The starting design was a helical minibinder of 67 residues, set against a patch of helices and loops on uracil-DNA glycosylase 1 from Bacteroides fragilis.

Target sequence: MNVKIESSWQQRLQEEFDKPYFEKLVNFVKNEYGKAHILPPGHQIFHVFNSCPFQNVKVVILGQDPYPNPGQYYGICFSVPDGVAIPGSLSNIFKEIHQDLGKPIPNSGNLDRWVKQGVFPMNSVLTVRAHETGSHRNIGWETFTDAVIKKLSEERENLVFMLWGSYAKEKASLIDTDKHLILTAVHPSPRSADYGFFGCKHFSKANTFLRSRGIEEIDW

Starting binder sequence: ESEAALLARGRALYAELPDALLGAYRIYANQGFSDERIFTALNGLWDEEELRYALRFARRDYEREQQ

Here is the predicted structure of the unmutated complex.
Amino acid sequence: MNVKIESSWQQRLQEEFDKPYFEKLVNFVKNEYGKAHILPPGHQIFHVFNSCPFQNVKVVILGQDPYPNPGQYYGICFSVPDGVAIPGSLSNIFKEIHQDLGKPIPNSGNLDRWVKQGVFPMNSVLTVRAHETGSHRNIGWETFTDAVIKKLSEERENLVFMLWGSYAKEKASLIDTDKHLILTAVHPSPRSADYGFFGCKHFSKANTFLRSRGIEEIDW
Amino acid sequence: ESEAALLARGRALYAELPDALLGAYRIYANQGFSDERIFTALNGLWDEEELRYALRFARRDYEREQQ
Repeated sequence: MNVKIESSWQQRLQEEFDKPYFEKLVNFVKNEYGKAHILPPGHQIFHVFNSCPFQNVKVVILGQDPYPNPGQYYGICFSVPDGVAIPGSLSNIFKEIHQDLGKPIPNSGNLDRWVKQGVFPMNSVLTVRAHETGSHRNIGWETFTDAVIKKLSEERENLVFMLWGSYAKEKASLIDTDKHLILTAVHPSPRSADYGFFGCKHFSKANTFLRSRGIEEIDW
Repeated sequence: ESEAALLARGRALYAELPDALLGAYRIYANQGFSDERIFTALNGLWDEEELRYALRFARRDYEREQQ
């Protein structure tokens, strides 16, 4: 099927777009747009891909589901638009960056600045019904986003994968650890961050790895 | 591509899943969205050019429901 996505991703993902499961996934999501308020708006579903070409990726941050409240998720995991209240998990990410690197805690939750530098915050599930957390799990998004992770692992080298929480940690098996750095911790959610997200030092560890490979560090 | 060709493709797109596009149009129109906002909210999974024409059929059917 024809999917409008940034060309470097189009070339590498066309195989998935041509599979029967992907057609079924798209038809399910299209029908959902006719039954409920679906997030994000359709043009933002692939926004992280359109914002960060395949060859620009340096650091992958893996989430599970979009934020379910309208106005929060715009296609970049954890990120919210300027002027939107910073969600608890993202606030904890900023606190750990401050502790780890001494960076100021920002007033905005907009992560576009990270994405421009090669940070790729991707959810495993790319749509959700408004106010219904996790409502689009197991409809085929995970098969697609697993293929994205596999493509990055196979065709790139010297990437960092940040896997926070048990769901994301299960994706470690898709990643070639001879080529890439995997950083795992508990999830940054307010309910879990005290059990090991704080103090994980992933941002300095990522930059140390990138530097050791001659790759420009992320200005977190 | 000619106006007639795009209209025919839009009709075909609408006919594939008419309940999906009409239902989506209804949800957003009932929230007071303009046709341009409805197009923006849906553009990404349907072909962009075909979607513009398919939404004309969705609007027509929606307006009939309001009568």

The binder's second helix laid Ala24 on target Tyr33, Ile27 along target Gly34 to Ala36, and Tyr28 on target His37. From the third helix, Leu42 also met target Tyr33, while binder Thr40, Ala41 and the adjoining Asn43 made backbone hydrogen bonds to target Gly42 or His43. In the binder's loops, Leu17 and Trp46 leaned on target Lys30, and Leu45 lay among target Val29, Lys30, Tyr33 and Ile45. Binder Glu48 formed a salt bridge with target Lys4.

All structures and outcomes here were computed, and none was measured. Each variant carried one substitution in the binder and was compared with the template, the best design up to that point.

T40L was predicted to be advantageous and became the template. Like threonine, leucine in the third helix rested on target His43 and hydrogen-bonded to it through the backbone, but it added main-chain hydrogen bonds with target Gly42 and His43. A leucine side chain cannot form such bonds, so it probably helped by settling the backbone against the target. Binder Leu45 and Trp46 also reached target Val26 and Tyr33, respectively, while Leu17 and Leu45 stopped packing against target Lys30.

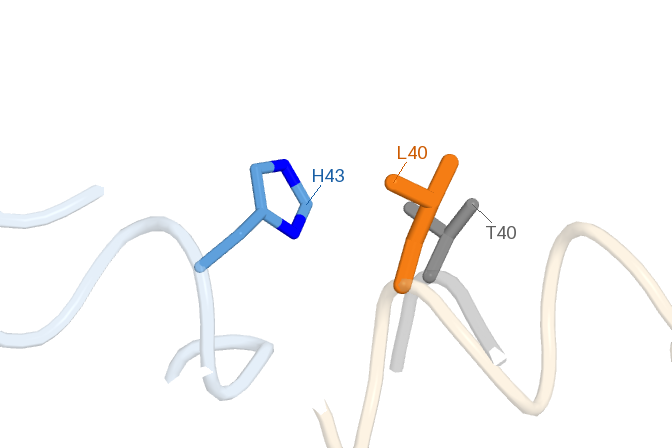
T40L beside target His43, with the old side chain in gray, the new one in orange and the target in blue. The close-ups each come from a single predicted structure, whose polar contacts are dashed; some don't hold up in repeat predictions, and the text doesn't count them.

I27L was inferior by the score, so isoleucine stayed. In the template it spanned target Lys35, Ala36 and His37, whereas leucine reached only Ala36 and His37. Moving the branch farther from the backbone apparently covered this stretch less well.

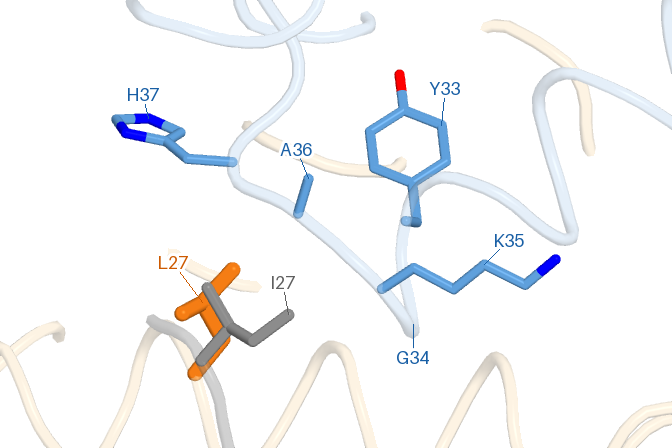
I27L with target residues Tyr33 through His37.

With L42I, predicted affinity was much higher, and the substitution was carried forward. Both isomers sat against target Tyr33, and binder Trp46 lost its contact with that ring. The contacts do not explain so large a gain.

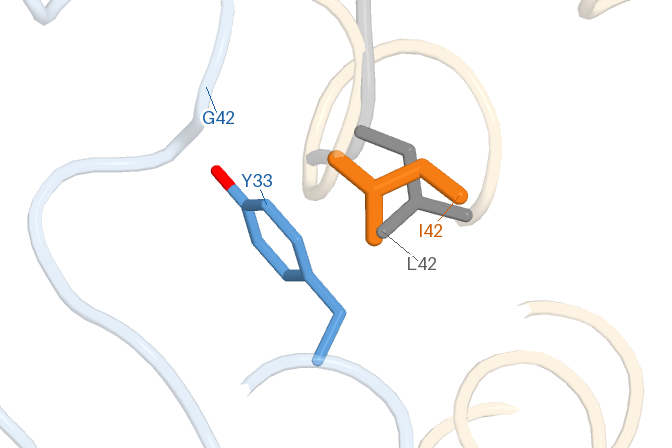
L42I near target Tyr33 and Gly42.

L45V was predicted to be severely damaging and was dropped. The loop leucine now occupied a hydrophobic patch formed by target Val26, Val29, Ile45 and Phe46, but valine met only target Lys30. Being one carbon shorter, it was probably unable to reach into the patch.

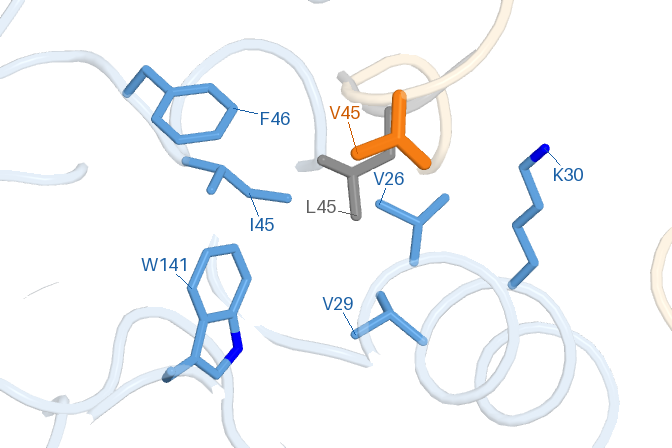
L45V among target Val26, Val29, Lys30, Ile45, Phe46 and Trp141.

F33Y was predicted to be tolerated, leaving the template unchanged. The binder's loop phenylalanine had no lasting contact with the target, and tyrosine only grazed target His37. At this fringe of the interface, an extra hydroxyl seemed to matter little.

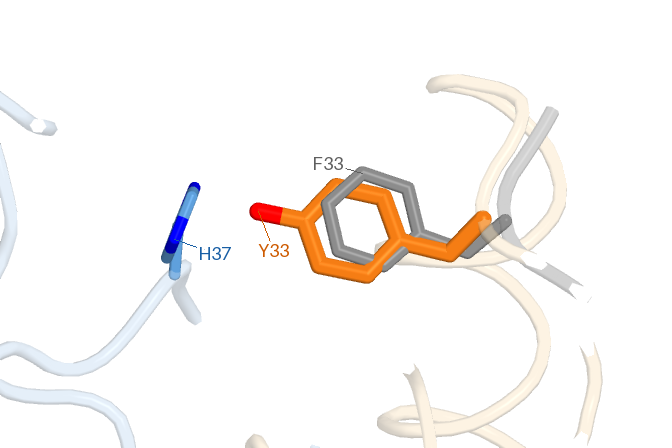
F33Y beside target His37.

D19H left predicted affinity about the same and was not adopted. Aspartate and histidine in the second helix each just brushed target Gly34, which suggested that the negative charge contributed little to the interface.

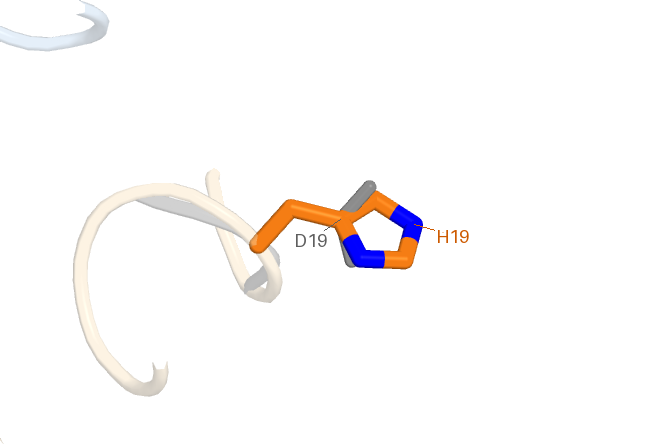
D19H, with no target residue near enough to be drawn.

W46F was superior by the score and joined T40L and L42I in the template. Tryptophan had rested on target Lys30 alone, while phenylalanine lay against both Lys30 and Tyr33. Binder Ala20 also gained a main-chain hydrogen bond with target Gly34. An aromatic face can cover the hydrocarbon stem of a lysine, and the smaller ring may have done so while letting the two backbones approach.

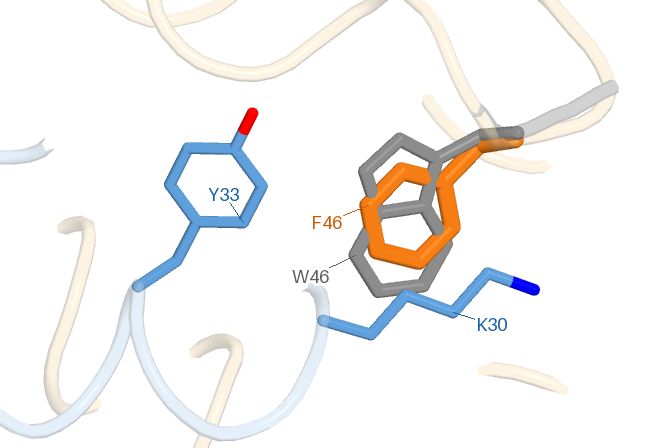
W46F with target Lys30 and Tyr33.

F46Q gave a far lower predicted affinity and was discarded. Phenylalanine had contacted target Lys30 and Tyr33, but with glutamine the binder could not be placed reliably. A flexible, polar amide was presumably a poor replacement for the flat ring.

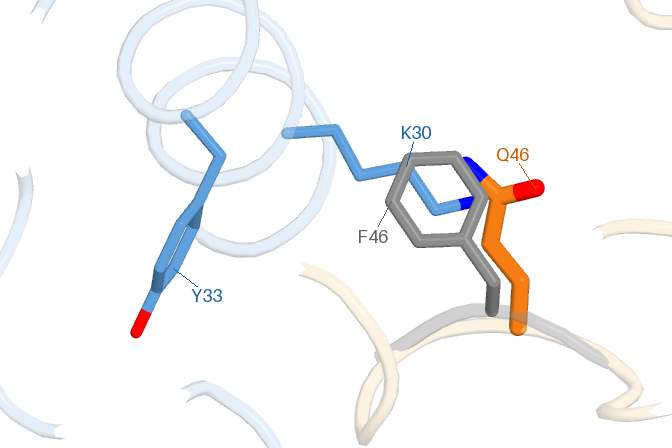
F46Q alongside target Lys30 and Tyr33.

L45M was predicted to be damaging, and leucine was retained. Methionine kept the contacts with target Val26 and Val29 but exchanged target Ile45 and Phe46 for Trp141. Hydrophobic character alone seemed insufficient, since the unbranched chain missed part of the patch that leucine filled.

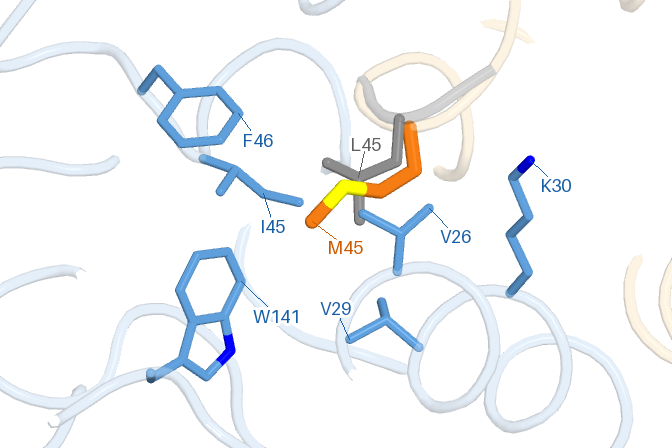
L45M amid target Val26, Val29, Lys30, Ile45, Phe46 and Trp141.

F46I was greatly inferior by the score, so phenylalanine remained. Its packing against target Lys30 and Tyr33 gave way to a complex too uncertain to interpret. Since tryptophan had served here and both glutamine and isoleucine fared badly, the position appeared to need an aromatic ring.

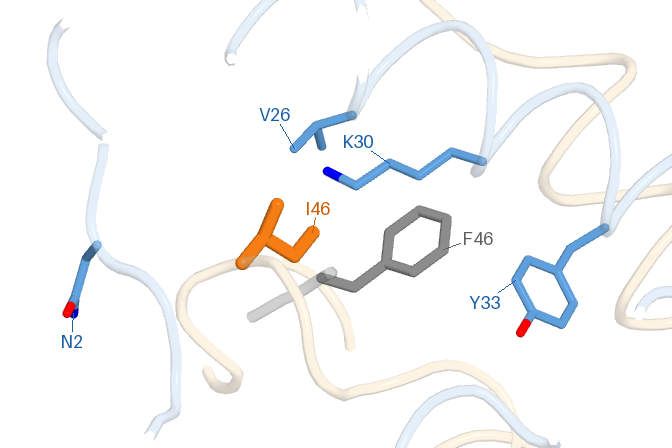
F46I with target Asn2, Val26, Lys30 and Tyr33.

L17F was about level with the template by the score and was not kept. In the template, this loop leucine again lay on target Lys30. Phenylalanine preserved that contact and added target Asn31, which binder Ala20 also reached. Extra packing against a polar residue evidently offered little.

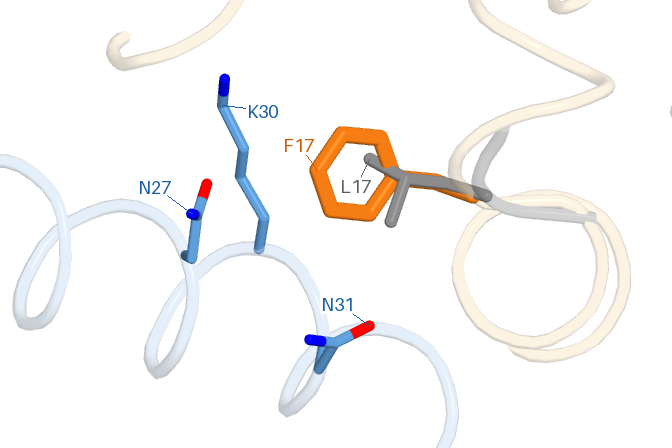
L17F near target Asn27, Lys30 and Asn31.

A24I was predicted to be highly damaging and was set aside. Alanine had held its methyl group against target Tyr33, whereas the isoleucine variant had no dependable binding arrangement. The second helix probably passed too close to the target to admit a bulky side chain.

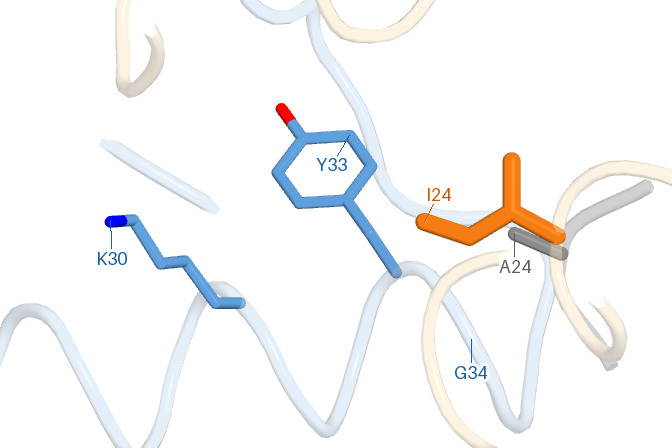
A24I beside target Lys30, Tyr33 and Gly34.

L45V, made this time in the template carrying W46F, again gave a much lower predicted affinity and was rejected. Valine touched target Lys30 and Tyr33 in place of Val26, Val29, Ile45 and Phe46, and the hydrogen bond from binder Ala20 to target Gly34 disappeared. The preference for leucine thus held with either aromatic neighbour.

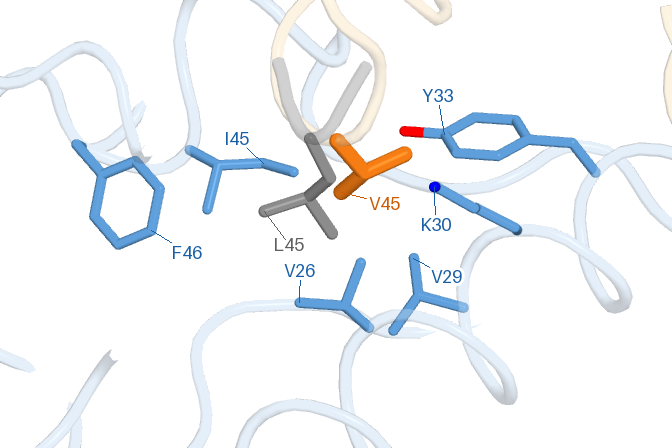
L45V with target Val26, Val29, Lys30, Tyr33, Ile45 and Phe46.

For L17S, predicted affinity was lower, and the template stood. Serine gave up leucine's contact with target Lys30 without finding another, and binder Ala20 lost its bond to target Gly34. As phenylalanine had been tolerated, a sizeable nonpolar side chain may have helped to seat the start of the second helix.

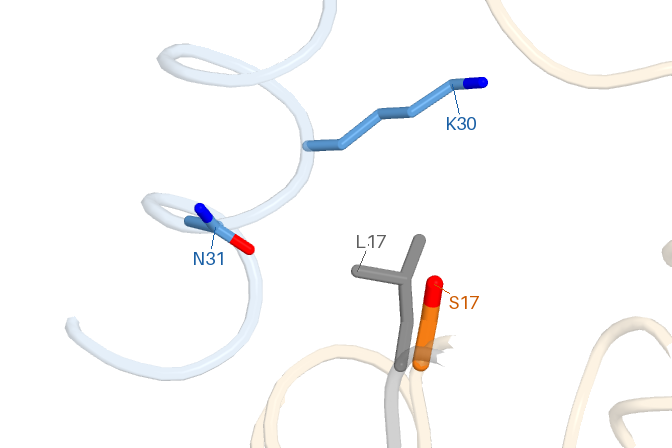
L17S next to target Lys30 and Asn31.

G44L was inferior by the score and went no further. The loop glycine had only skimmed target Gly42, His43 and Phe46, while leucine pressed against target Val26, Val29, Tyr33 and Ile45. However, binder Leu45 traded target Val29 for Val3, binder Leu17 left target Lys30, and binder Ala20 lost its bond to target Gly34. The new side chain seemed to compete with Leu45 for the same patch.

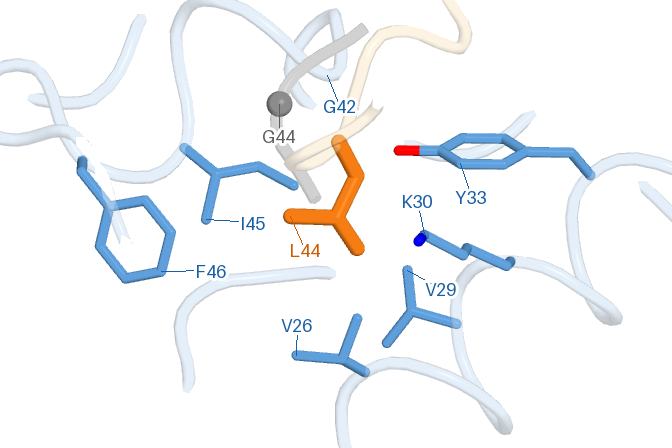
G44L among target Val26, Val29, Lys30, Tyr33, Gly42, Ile45 and Phe46.

A24D was predicted to be strongly damaging, so alanine stayed. Where alanine had fitted against target Tyr33, aspartate left the binder without a credible placement. Burying a charge is costly, though the similar result with isoleucine suggested that size alone could be the obstacle.

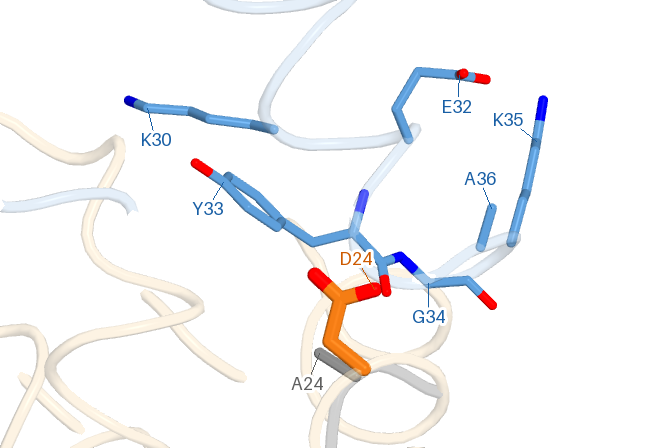
A24D laid onto the template's pose, with target Lys30 and Glu32 through Ala36.

I42W was far inferior by the score and was not taken up. Isoleucine had sat against target Tyr33, but no trustworthy complex emerged with tryptophan. A space that accepted leucine and favored isoleucine was probably too small for an indole ring.

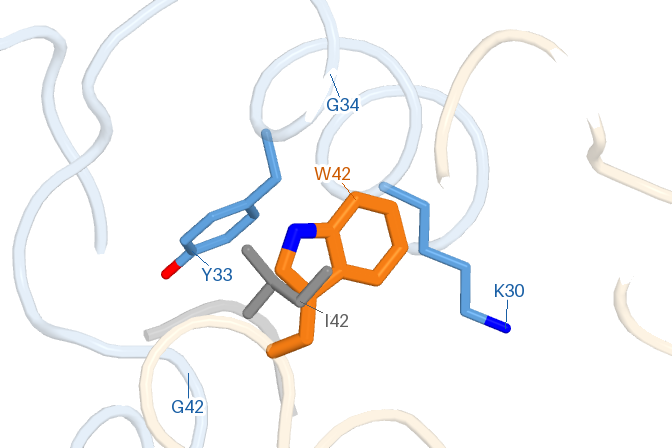
I42W with target Lys30, Tyr33, Gly34 and Gly42.

The best design overall combined T40L, L42I and W46F. Its interface was modelled with confidence, and its predicted affinity was much higher than that of the starting design.

Final binder sequence: ESEAALLARGRALYAELPDALLGAYRIYANQGFSDERIFLAINGLFDEEELRYALRFARRDYEREQQ

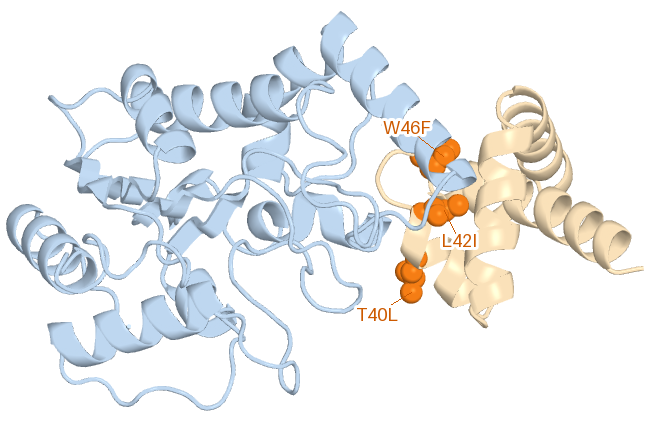
The final complex, with the target in pale blue, the binder in pale orange and the side chains from T40L, L42I and W46F as orange spheres.

The predictions favored a binder that fitted closely around target Tyr33, with a small alanine at binder position 24, isoleucine at 42 and an aromatic ring at 46, preferably phenylalanine, which also covered target Lys30. They favored leucine at 45 to fill the patch of target Val26, Val29, Ile45 and Phe46, with glycine beside it at 44. Isoleucine at 27 suited target Lys35 to His37, and either leucine or phenylalanine at 17 suited target Lys30. Main-chain hydrogen bonds framed this packing, from binder Leu40, Ala41 and Asn43 to target Gly42 or His43, and from binder Ala20 to target Gly34.

Binder positions 19 and 33 were indifferent to the substitutions tried. The predictions argued against bulk or charge at 24, leucine at 27 or 44, tryptophan at 42, a shorter or unbranched chain at 45, a nonaromatic residue at 46 and a small polar one at 17.